# Interface mutations in a minibinder for DNA polymerase III subunit delta

The target is DNA polymerase III subunit delta from Pyramidobacter.

Target sequence: MPALVLIAAPAGAQPRLRAETLSAYEKKGYALDRRLETAAWPDLFEEALTPSLFAPRRIFEVDDGRSLGVLPDTYKKYVERGDADVIFLIHSDKPLQKELGDVFETAFSVSYEAAPYWPNQRVGWLQRLARASGCSLDAAAAALLAEWIEDEEELRSEVDKLAKAAPNKRITVQQVNSLSMDEGGKGVLNLLDAVAKADVAAAVKSLAVLREEGELIPALAAVHKRVRGAMFAARLGDAGAGAVHLTNFQTKTARAMAQTYGPELLSLWLGELIRLSWSERSGEGEGWEGLEKLLLAVMSRAAG

Starting binder sequence: MSKGSRQLYELLNFVYQALLEGDEDFFDVDPALLEAGLFLIEADEAEEIPFDPEMSREEQKEVFRRWRERMERAR

Computed backbone of the complex, before any changes:
């Protein structure tokens, strides 16, 4: 008789949650027997109800839980709570409550706390992640991480790394600066600071670091996000700057860019960044040279 | 800033992000449309729209589609 284990999470979180869940069940003596992309309920139950002398505790994994459809009433009586001989490990992007009906309450749902959508709310979320790893995370350090890293899974990985390197169980701004980011990550932030000041020498130096350590498409996205914030801050003024969902640090950079470039030049800059991104994604881009040419041209116009 | 202008700001932010991701549903977006939206925000004249940055991506696309049609009909 099988039990249901549900991982309802975004695709990016699935590999981590899967690895954690499989590890937990393997320690209980379970072995992964099958991993299916799609499946049908009758096929799963037919096999799960067939005893195995060689693998008494088995995991049947289904990567696309929505492909299963609604659980037929005839199988609902076979679903066990807790320690079953067979585990149906089922992945989905959203909870399968409609598909499982009453049985959903019998299933074990793997817990998942998504990163908040709003960047300013991510500080508390990062502090909770660190606490779960046995460490405190200073609010200023959390703010710096949220500024540097957009991707939820990368943030989780970075907090884990910092927690393991923090023998006093406290993560500070100094530790984030010295241990957490490779030169590529710092390169984007240093580049944006230099560009906000129209400091060509610093910008060229930062681009050189970024080319060695970073990847172009993520760099284009990071630059566009900050220029986008700056353009909106320039057009909306001080009263409007607080309406955008930027961190305190991002807001400072946005205001500096707005003063340096003005809304019209920032608007043109956004259009060119989109064009560069499309060219790179199509394979027709100039690579890092395209970004460098654009930034030099924009900084040159600010200098006048 | 009016509620309509905040909503339009969030909508345009979503559209710019979709463009950067290379979402094919947005490949035909005219830059002049985006500039018209920015002028409405600057003038604080944007009409209210039912945009919420936390709604589903499909709902966000539907809000944009309706806003785009409204802007194009006003031409």
């Amino acid at each position: 008789m099988p039990a249901l284990v549900l991982i309802a999470a975004p695709a990016g979180a699935q590999p981590r949650l899967r690895a954690e869940t499989l590890s937990a069940y393997e320690k209980k003596g379970y072995a992964l027997d099958r991993r299916l992309e799609t499946a049908a309920w009758p096929d799963l139950f037919e096999e799960a109800l067939t005893p195995s002398l060689f693998a008494p505790r088995r995991i049947f994994e289904v990567d696309d839980g929505r492909s299963l459809g609604v659980l037929p009433d005839t199988y609902k009586k076979y679903v066990e709570r807790g320690d079953a001989d067979v585990i149906f490990l089922i992945h989905s992007d959203k909870p399968l409550q409609k598909e499982l009906g009453d049985v959903f309450e019998t299933a074990f749902s793997v817990s998942y706390e998504a990163a908040p959508y709003w960047p300013n709310q991510r500080v508390g979320w990062l502090q909770r992640l660190a606490r779960a790893s046995g460490c405190s995370l200073d609010a200023a350090a959390a703010a710096l991480l949220a500024e540097w890293i957009e991707d939820e899974e990368e943030l989780r990985s970075e907090v884990d790394k910092l927690a393991k390197a923090a023998p006093n169980k406290r993560i500070t701004v100094q530790q984030v600066n010295s241990l957490s980011m490779d030169e590529g990550g710092k390169g984007v932030l240093n580049l944006l600071d230099a560009v906000a000041k129209a400091d060509v020498a610093a910008a060229v130096k930062s681009l050189a670091v970024l080319r060695e350590e970073g990847e172009l498409i993520p760099a284009l996205a990071a630059v566009h996000k900050r220029v986008r914030g700056a353009m909106f801050a320039a057009r909306l003024g001080d009263a409007g700057a607080g309406a955008v969902h930027l961190t305190n640090f991002q807001t400072k950079t946005a205001r500096a860019m707005a003063q340096t470039y003005g809304p019209e030049l920032l608007s043109l800059w956004l259009g060119e960044l989109i064009r560069l991104s499309w060219s790179e994604r199509s394979g027709e881009g100039e690579g890092w040279e395209g970004l460098e040419k654009l930034l030099l041209a924009v900084m040159s116009r600010a200098a006048g | 800033m009016s509620k309509g202008s905040r909503q339009l700001y969030e909508l345009l932010n979503f559209v710019y992000q979709a463009l950067l991701e290379g979402d094919e549903d947005f490949f035909d977006v005219d830059p002049a449309l985006l500039e018209a939206g920015l002028f409405l925000i600057e003038a604080d004249e944007a009409e209210e729209i039912p945009f919420d940055p936390e709604m589903s991506r499909e709902e966000q696309k539907e809000v944009f589609r309706r806003w785009r049609e409204r802007m194009e009909r006003a031409r």

All structures and binding effects described here, however plausible, are computed predictions rather than measurements.

## Round 1

In binder helix 1, E10 grazes target W118, A243 and H245, and L12 grazes target F232. Binder loop residue P53 rests against target Y117 and W118. What does E10→G/L12→M/P53→R do?

Prediction: It is expected to hurt, so the starting design remains the parent. No reliable bound structure emerges. Glycine may loosen the helix, or arginine may fit the aromatic rings less well than proline.

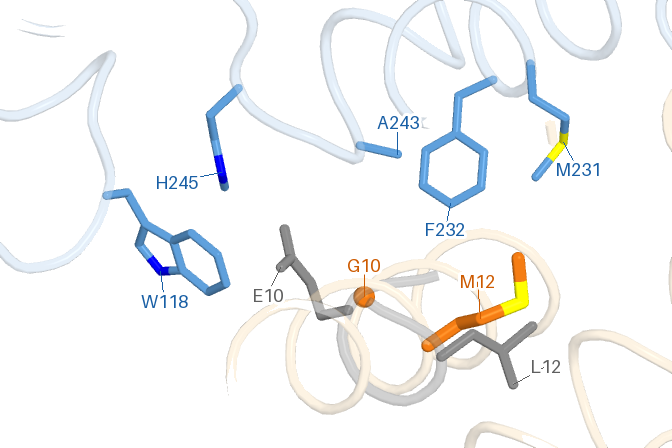
E10→G/L12→M near target W118, F232, A243 and H245, with old side chains gray, new ones orange and target residues blue. Dashes in these pictures mark polar contacts in a single prediction; some don't hold up in repeat predictions, and the text doesn't count them.

## Round 2

On binder helix 1, Y16 lies against target H224, R228 and I274, while E21 only brushes target R281. How does Y16→L/E21→S fare?

Prediction: The predicted loss is large, and the parent stays. The variant cannot be placed confidently. Leucine may be unable to replace a broad ring spanning polar and nonpolar neighbours, though serine could also contribute.

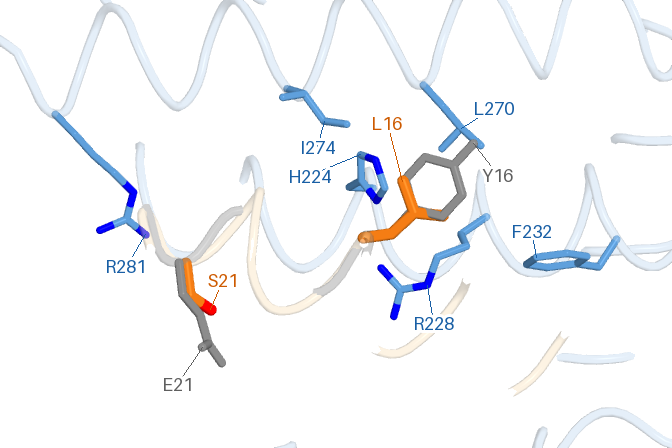
Y16→L/E21→S overlaid on the parent's pose, near target H224, R228, I274 and R281.

## Round 3

Binder loop residue E54 hydrogen-bonds to target W118. What follows from E54→D?

Prediction: This mutation is expected to hurt greatly and is dropped. Aspartate keeps the charge but is one carbon shorter, so it may not reach W118. Without a dependable pose, the size of the loss remains unexplained.

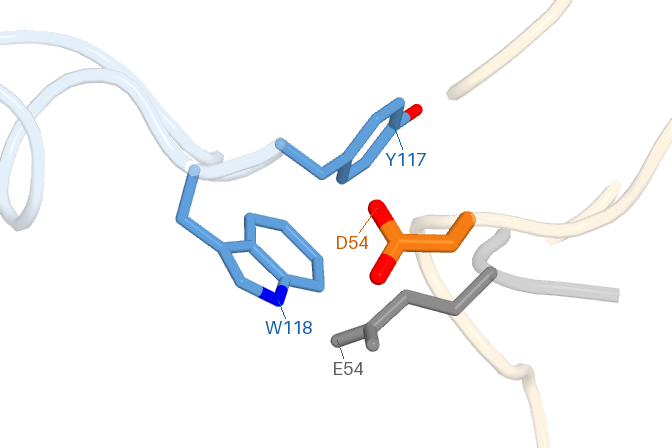
E54→D overlaid on the parent's pose, beside target Y117 and W118.

## Round 4

Binder Y16 contacts target H224, R228 and I274. Binder E21 and F39, the latter on helix 2, skim target R281 and R235 respectively. What about Y16→I/E21→H/F39→R?

Prediction: A predicted loss leaves the parent in place. The binding geometry is uncertain. Removing the tyrosine ring may again be costly, and the new arginine could repel target R235.

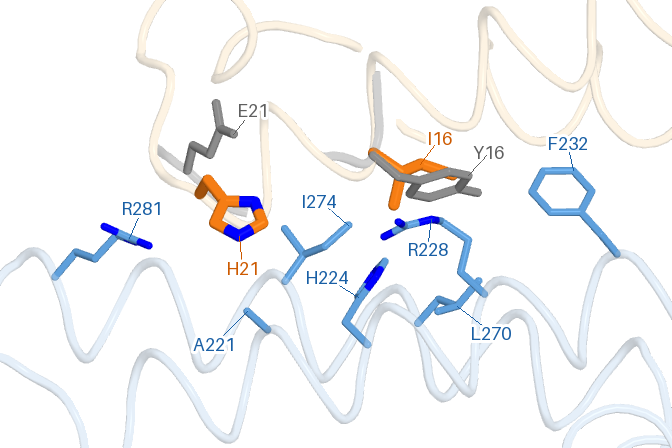
Y16→I/E21→H overlaid on the parent's pose, near target H224, R228, I274 and R281.

## Round 5

Binder E10 lightly touches target W118, A243 and H245. L19, on the same helix, packs against target I274 and W278, and binder loop residue F27 also meets W278. What is the effect of E10→Q/L19→M/F27→R?

Prediction: The combination is expected to help and becomes the parent. Q10 settles against W118, M19 keeps the I274 contact and makes a backbone hydrogen bond to W278, and R27 lies against W278. Neutral glutamine may suit a tryptophan neighbour better than glutamate, and arginine can stack on aromatic rings, but no single mutation can be credited.

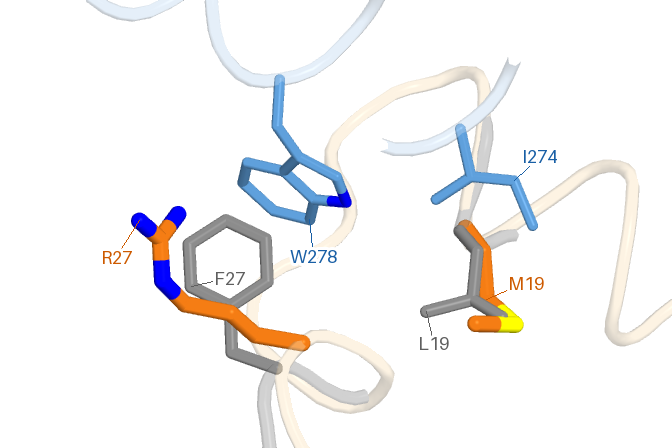
L19→M/F27→R beside target I274 and W278.

## Round 6

In binder helix 1, N13 hydrogen-bonds to target R228, while M19 touches target I274 and bonds through its backbone to W278. Binder loop residue E24 just reaches W278. How does N13→H/M19→E/E24→I compare?

Prediction: It brings a large predicted loss and is set aside. No trustworthy pose results. Histidine may disrupt the bond to R228, and glutamate would put a charge beside nonpolar I274.

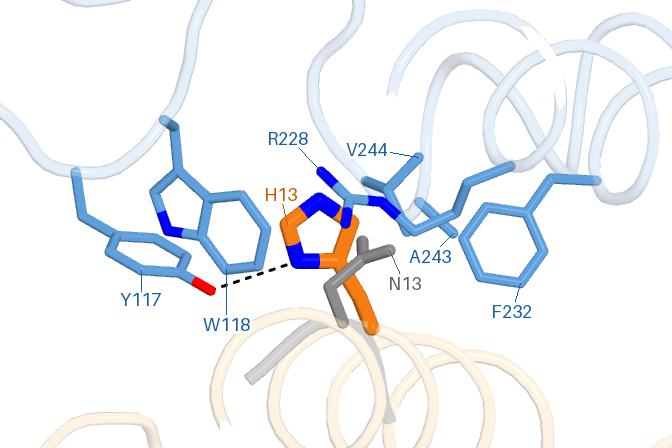
N13→H among target W118, R228, F232 and V244.

## Round 7

Binder N13 hydrogen-bonds to target R228, and binder loop residue G22 makes glancing contact with target W278 and R281. What happens with N13→T/G22→W?

Prediction: The pair is expected to hurt badly, and the parent is kept. With the placement unresolved, one possibility is that threonine is too short to reach R228. Another is that the loop needs glycine's flexibility.

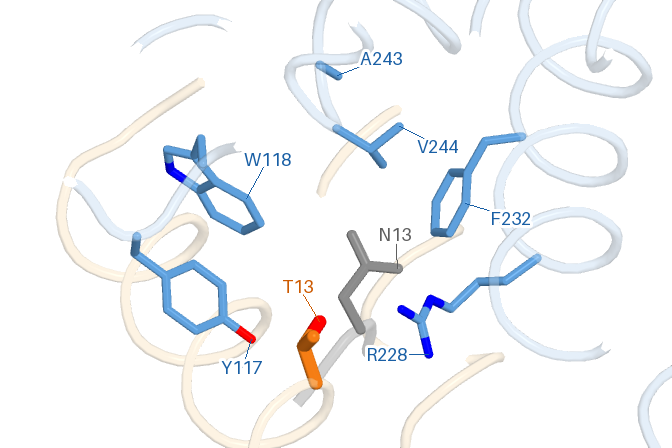
N13→T with target R228, F232, A243 and V244.

## Round 8

F39, on binder helix 2, has no lasting contact with the target in this parent. What does F39→D do?

Prediction: The predicted gain is large, and this variant becomes the parent. D39 forms a salt bridge with target R235. Elsewhere, binder R6 gains contact with target W118, while binder M19 loses its backbone bond to target W278. The likely benefit is that an underused hydrophobic ring gives way to an acid facing a positive charge.

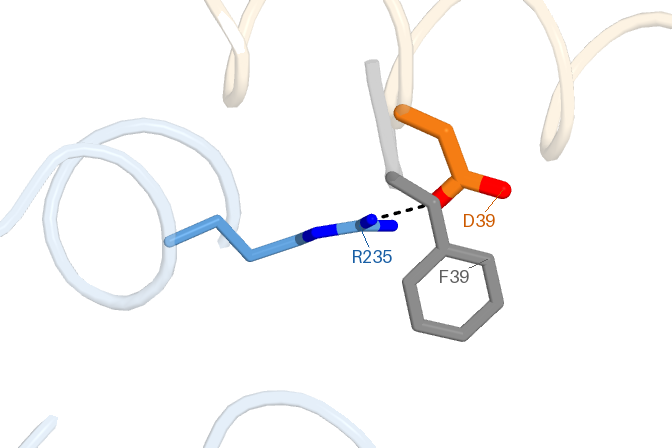
F39→D beside target R235.

## Round 9

Binder Q10 rests on target Y117 and W118. Near the end of helix 1, binder L20 contacts target A221, H224 and I274, and the backbones of binder L20 and E21 hydrogen-bond to target R281. How does Q10→R/L20→A/E21→A fare?

Prediction: Little change is expected, so the parent stays. R10 touches W118 and hydrogen-bonds to the backbone of target A243. A20 packs only against H224, but both bonds to R281 survive, as backbone bonds need no particular side chain. New contacts may offset the lost leucine packing.

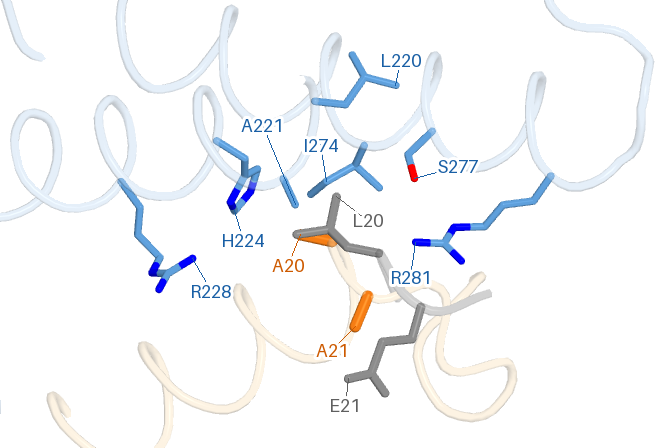
L20→A/E21→A near target A221, H224, I274 and R281.

## Round 10

Binder N13 hydrogen-bonds to target R228, binder M19 meets target I274, and binder G22 brushes target W278 and R281. What comes of N13→E/M19→E/G22→W?

Prediction: This set is expected to hurt and is not kept. Yet E13 forms a salt bridge with R228, E19 contacts I274 and W278, and W22 lies against target W278, R281 and S282. The cost of burying charges may outweigh these additions. Some contacts also vanish, including binder E21's backbone bond to R281.

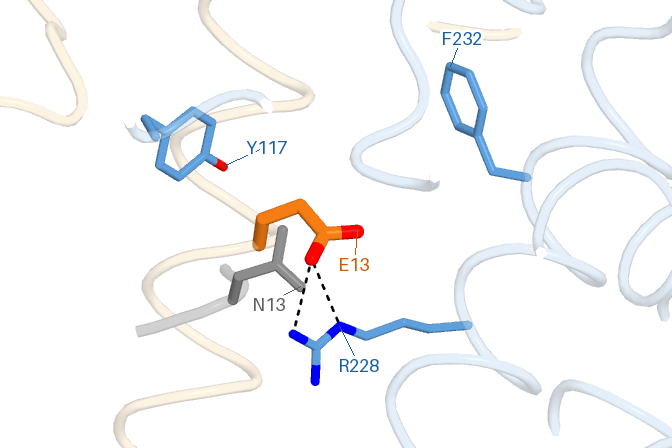
N13→E beside target Y117, R228 and F232.

## Round 11

Binder N13 bonds to target R228. Binder L20 sits against target A221, H224 and I274, with its backbone bonded to R281. What is the effect of N13→G/L20→T?

Prediction: A large predicted loss keeps the parent unchanged. No convincing complex emerges. Glycine removes the side chain that bonds to R228, threonine offers less nonpolar surface than leucine, and either could weaken helix 1.

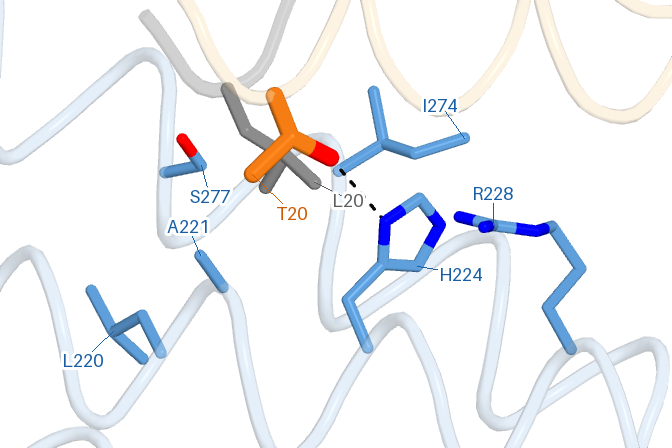
L20→T among target A221, H224, I274 and S277.

## Round 12

At the binder's N-terminus, M1 touches target A243. Binder M19 contacts target I274, and binder D39 pairs with target R235. What about M1→I/M19→F/D39→Y?

Prediction: These mutations are expected to hurt severely and are discarded. The pose is uncertain, but tyrosine cannot form the salt bridge to R235. That is a plausible cause given round 8, although the other mutations may contribute.

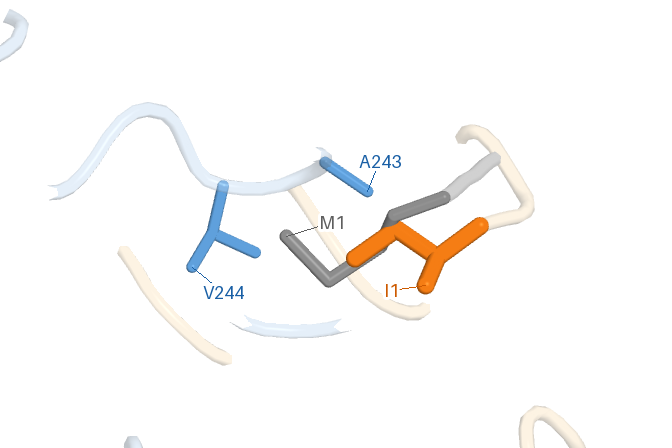
M1→I near target A243 and V244.

## Round 13

On binder helix 1, Y9 packs against target W118, F232 and V244, and binder E21 bonds through its backbone to target R281. How does Y9→L/E21→G compare?

Prediction: A predicted gain makes this the parent. L9 nestles among target F232, L236, G240 and V244, while G21 retains the bond to R281. Binder Q10 leaves target Y117 and hydrogen-bonds to the backbone of target A243. Leucine may fit this nonpolar patch better than tyrosine, though its effect cannot be separated from glycine's.

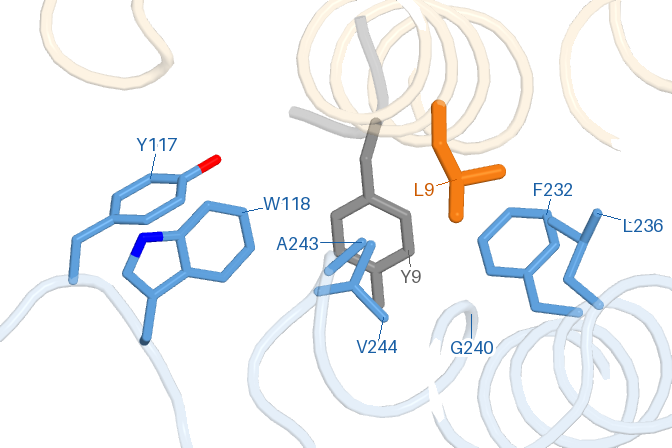
Y9→L among target W118, F232, L236, G240 and V244.

## Round 14

Binder L20 now contacts target A221, H224, I274 and S277, with a backbone hydrogen bond to S277. What does L20→M do?

Prediction: The mutation is expected to be roughly neutral and is not carried forward. M20 additionally reaches target L220 and L273, and its backbone bond shifts to target R281. Binder M19 and G21 lose their backbone bonds to the target, which may cancel the benefit of wider packing.

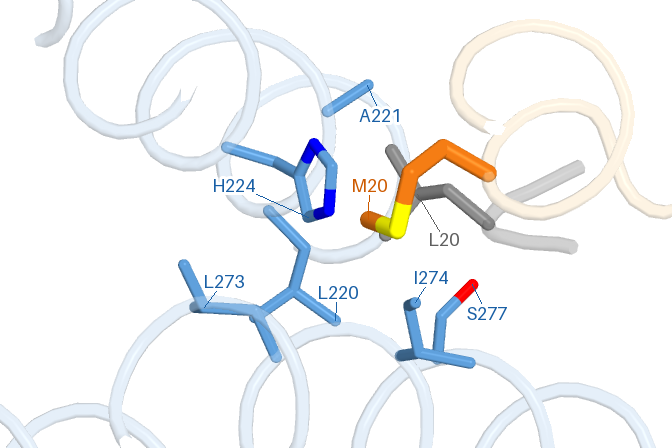
L20→M among target L220, A221, H224, L273, I274 and S277.

## What this target wants from a binder

The best design comes from round 13 and carries Y9→L/E10→Q/L19→M/E21→G/F27→R/F39→D. It has a confidently modelled interface and a large predicted gain over the start.

Final sequence: MSKGSRQLLQLLNFVYQAMLGGDEDFRDVDPALLEAGLDLIEADEAEEIPFDPEMSREEQKEVFRRWRERMERAR

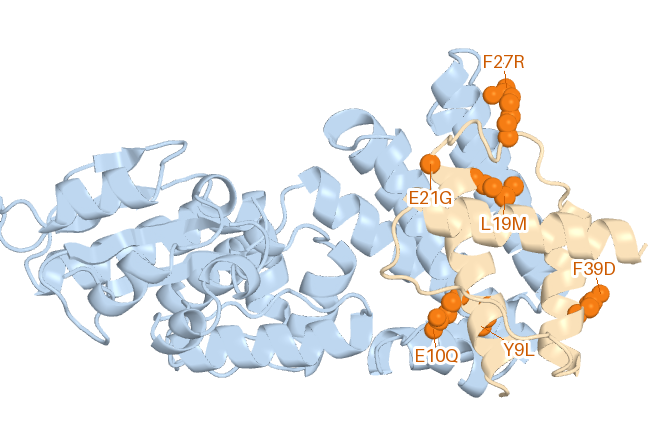
The whole final complex, with the target pale blue, the binder pale orange and side chains that differ from the start as orange spheres.

On binder helix 1, the predictions favor nonpolar side chains at positions 9, 19 and 20. L9 covers the target's F232, L236 and V244 patch, while M19 and L20 meet target I274. Methionine serves about equally well at 20, and position 21 appears to work through its backbone. Around target R228, the favored binder residues are the small polar N13 and the aromatic Y16. Every variant replacing either has a predicted loss, although each carries other mutations too.

On binder helix 2, the predictions favor acids facing target R235: E35, E42 and D39, the last being the only gain traced to a single mutation. Binder L38 and I41 add nonpolar packing nearby. The target's tryptophans also have partners, with binder Q10 and P53 against W118 and binder E24 and R27 against W278.

The predictions argue against shortening binder E54, even though it makes no steady contact in the final model, and against an aromatic residue at 39. With less certainty, because the mutations come in groups, they also disfavor arginine at 39, glutamate at 19 and tryptophan at 22.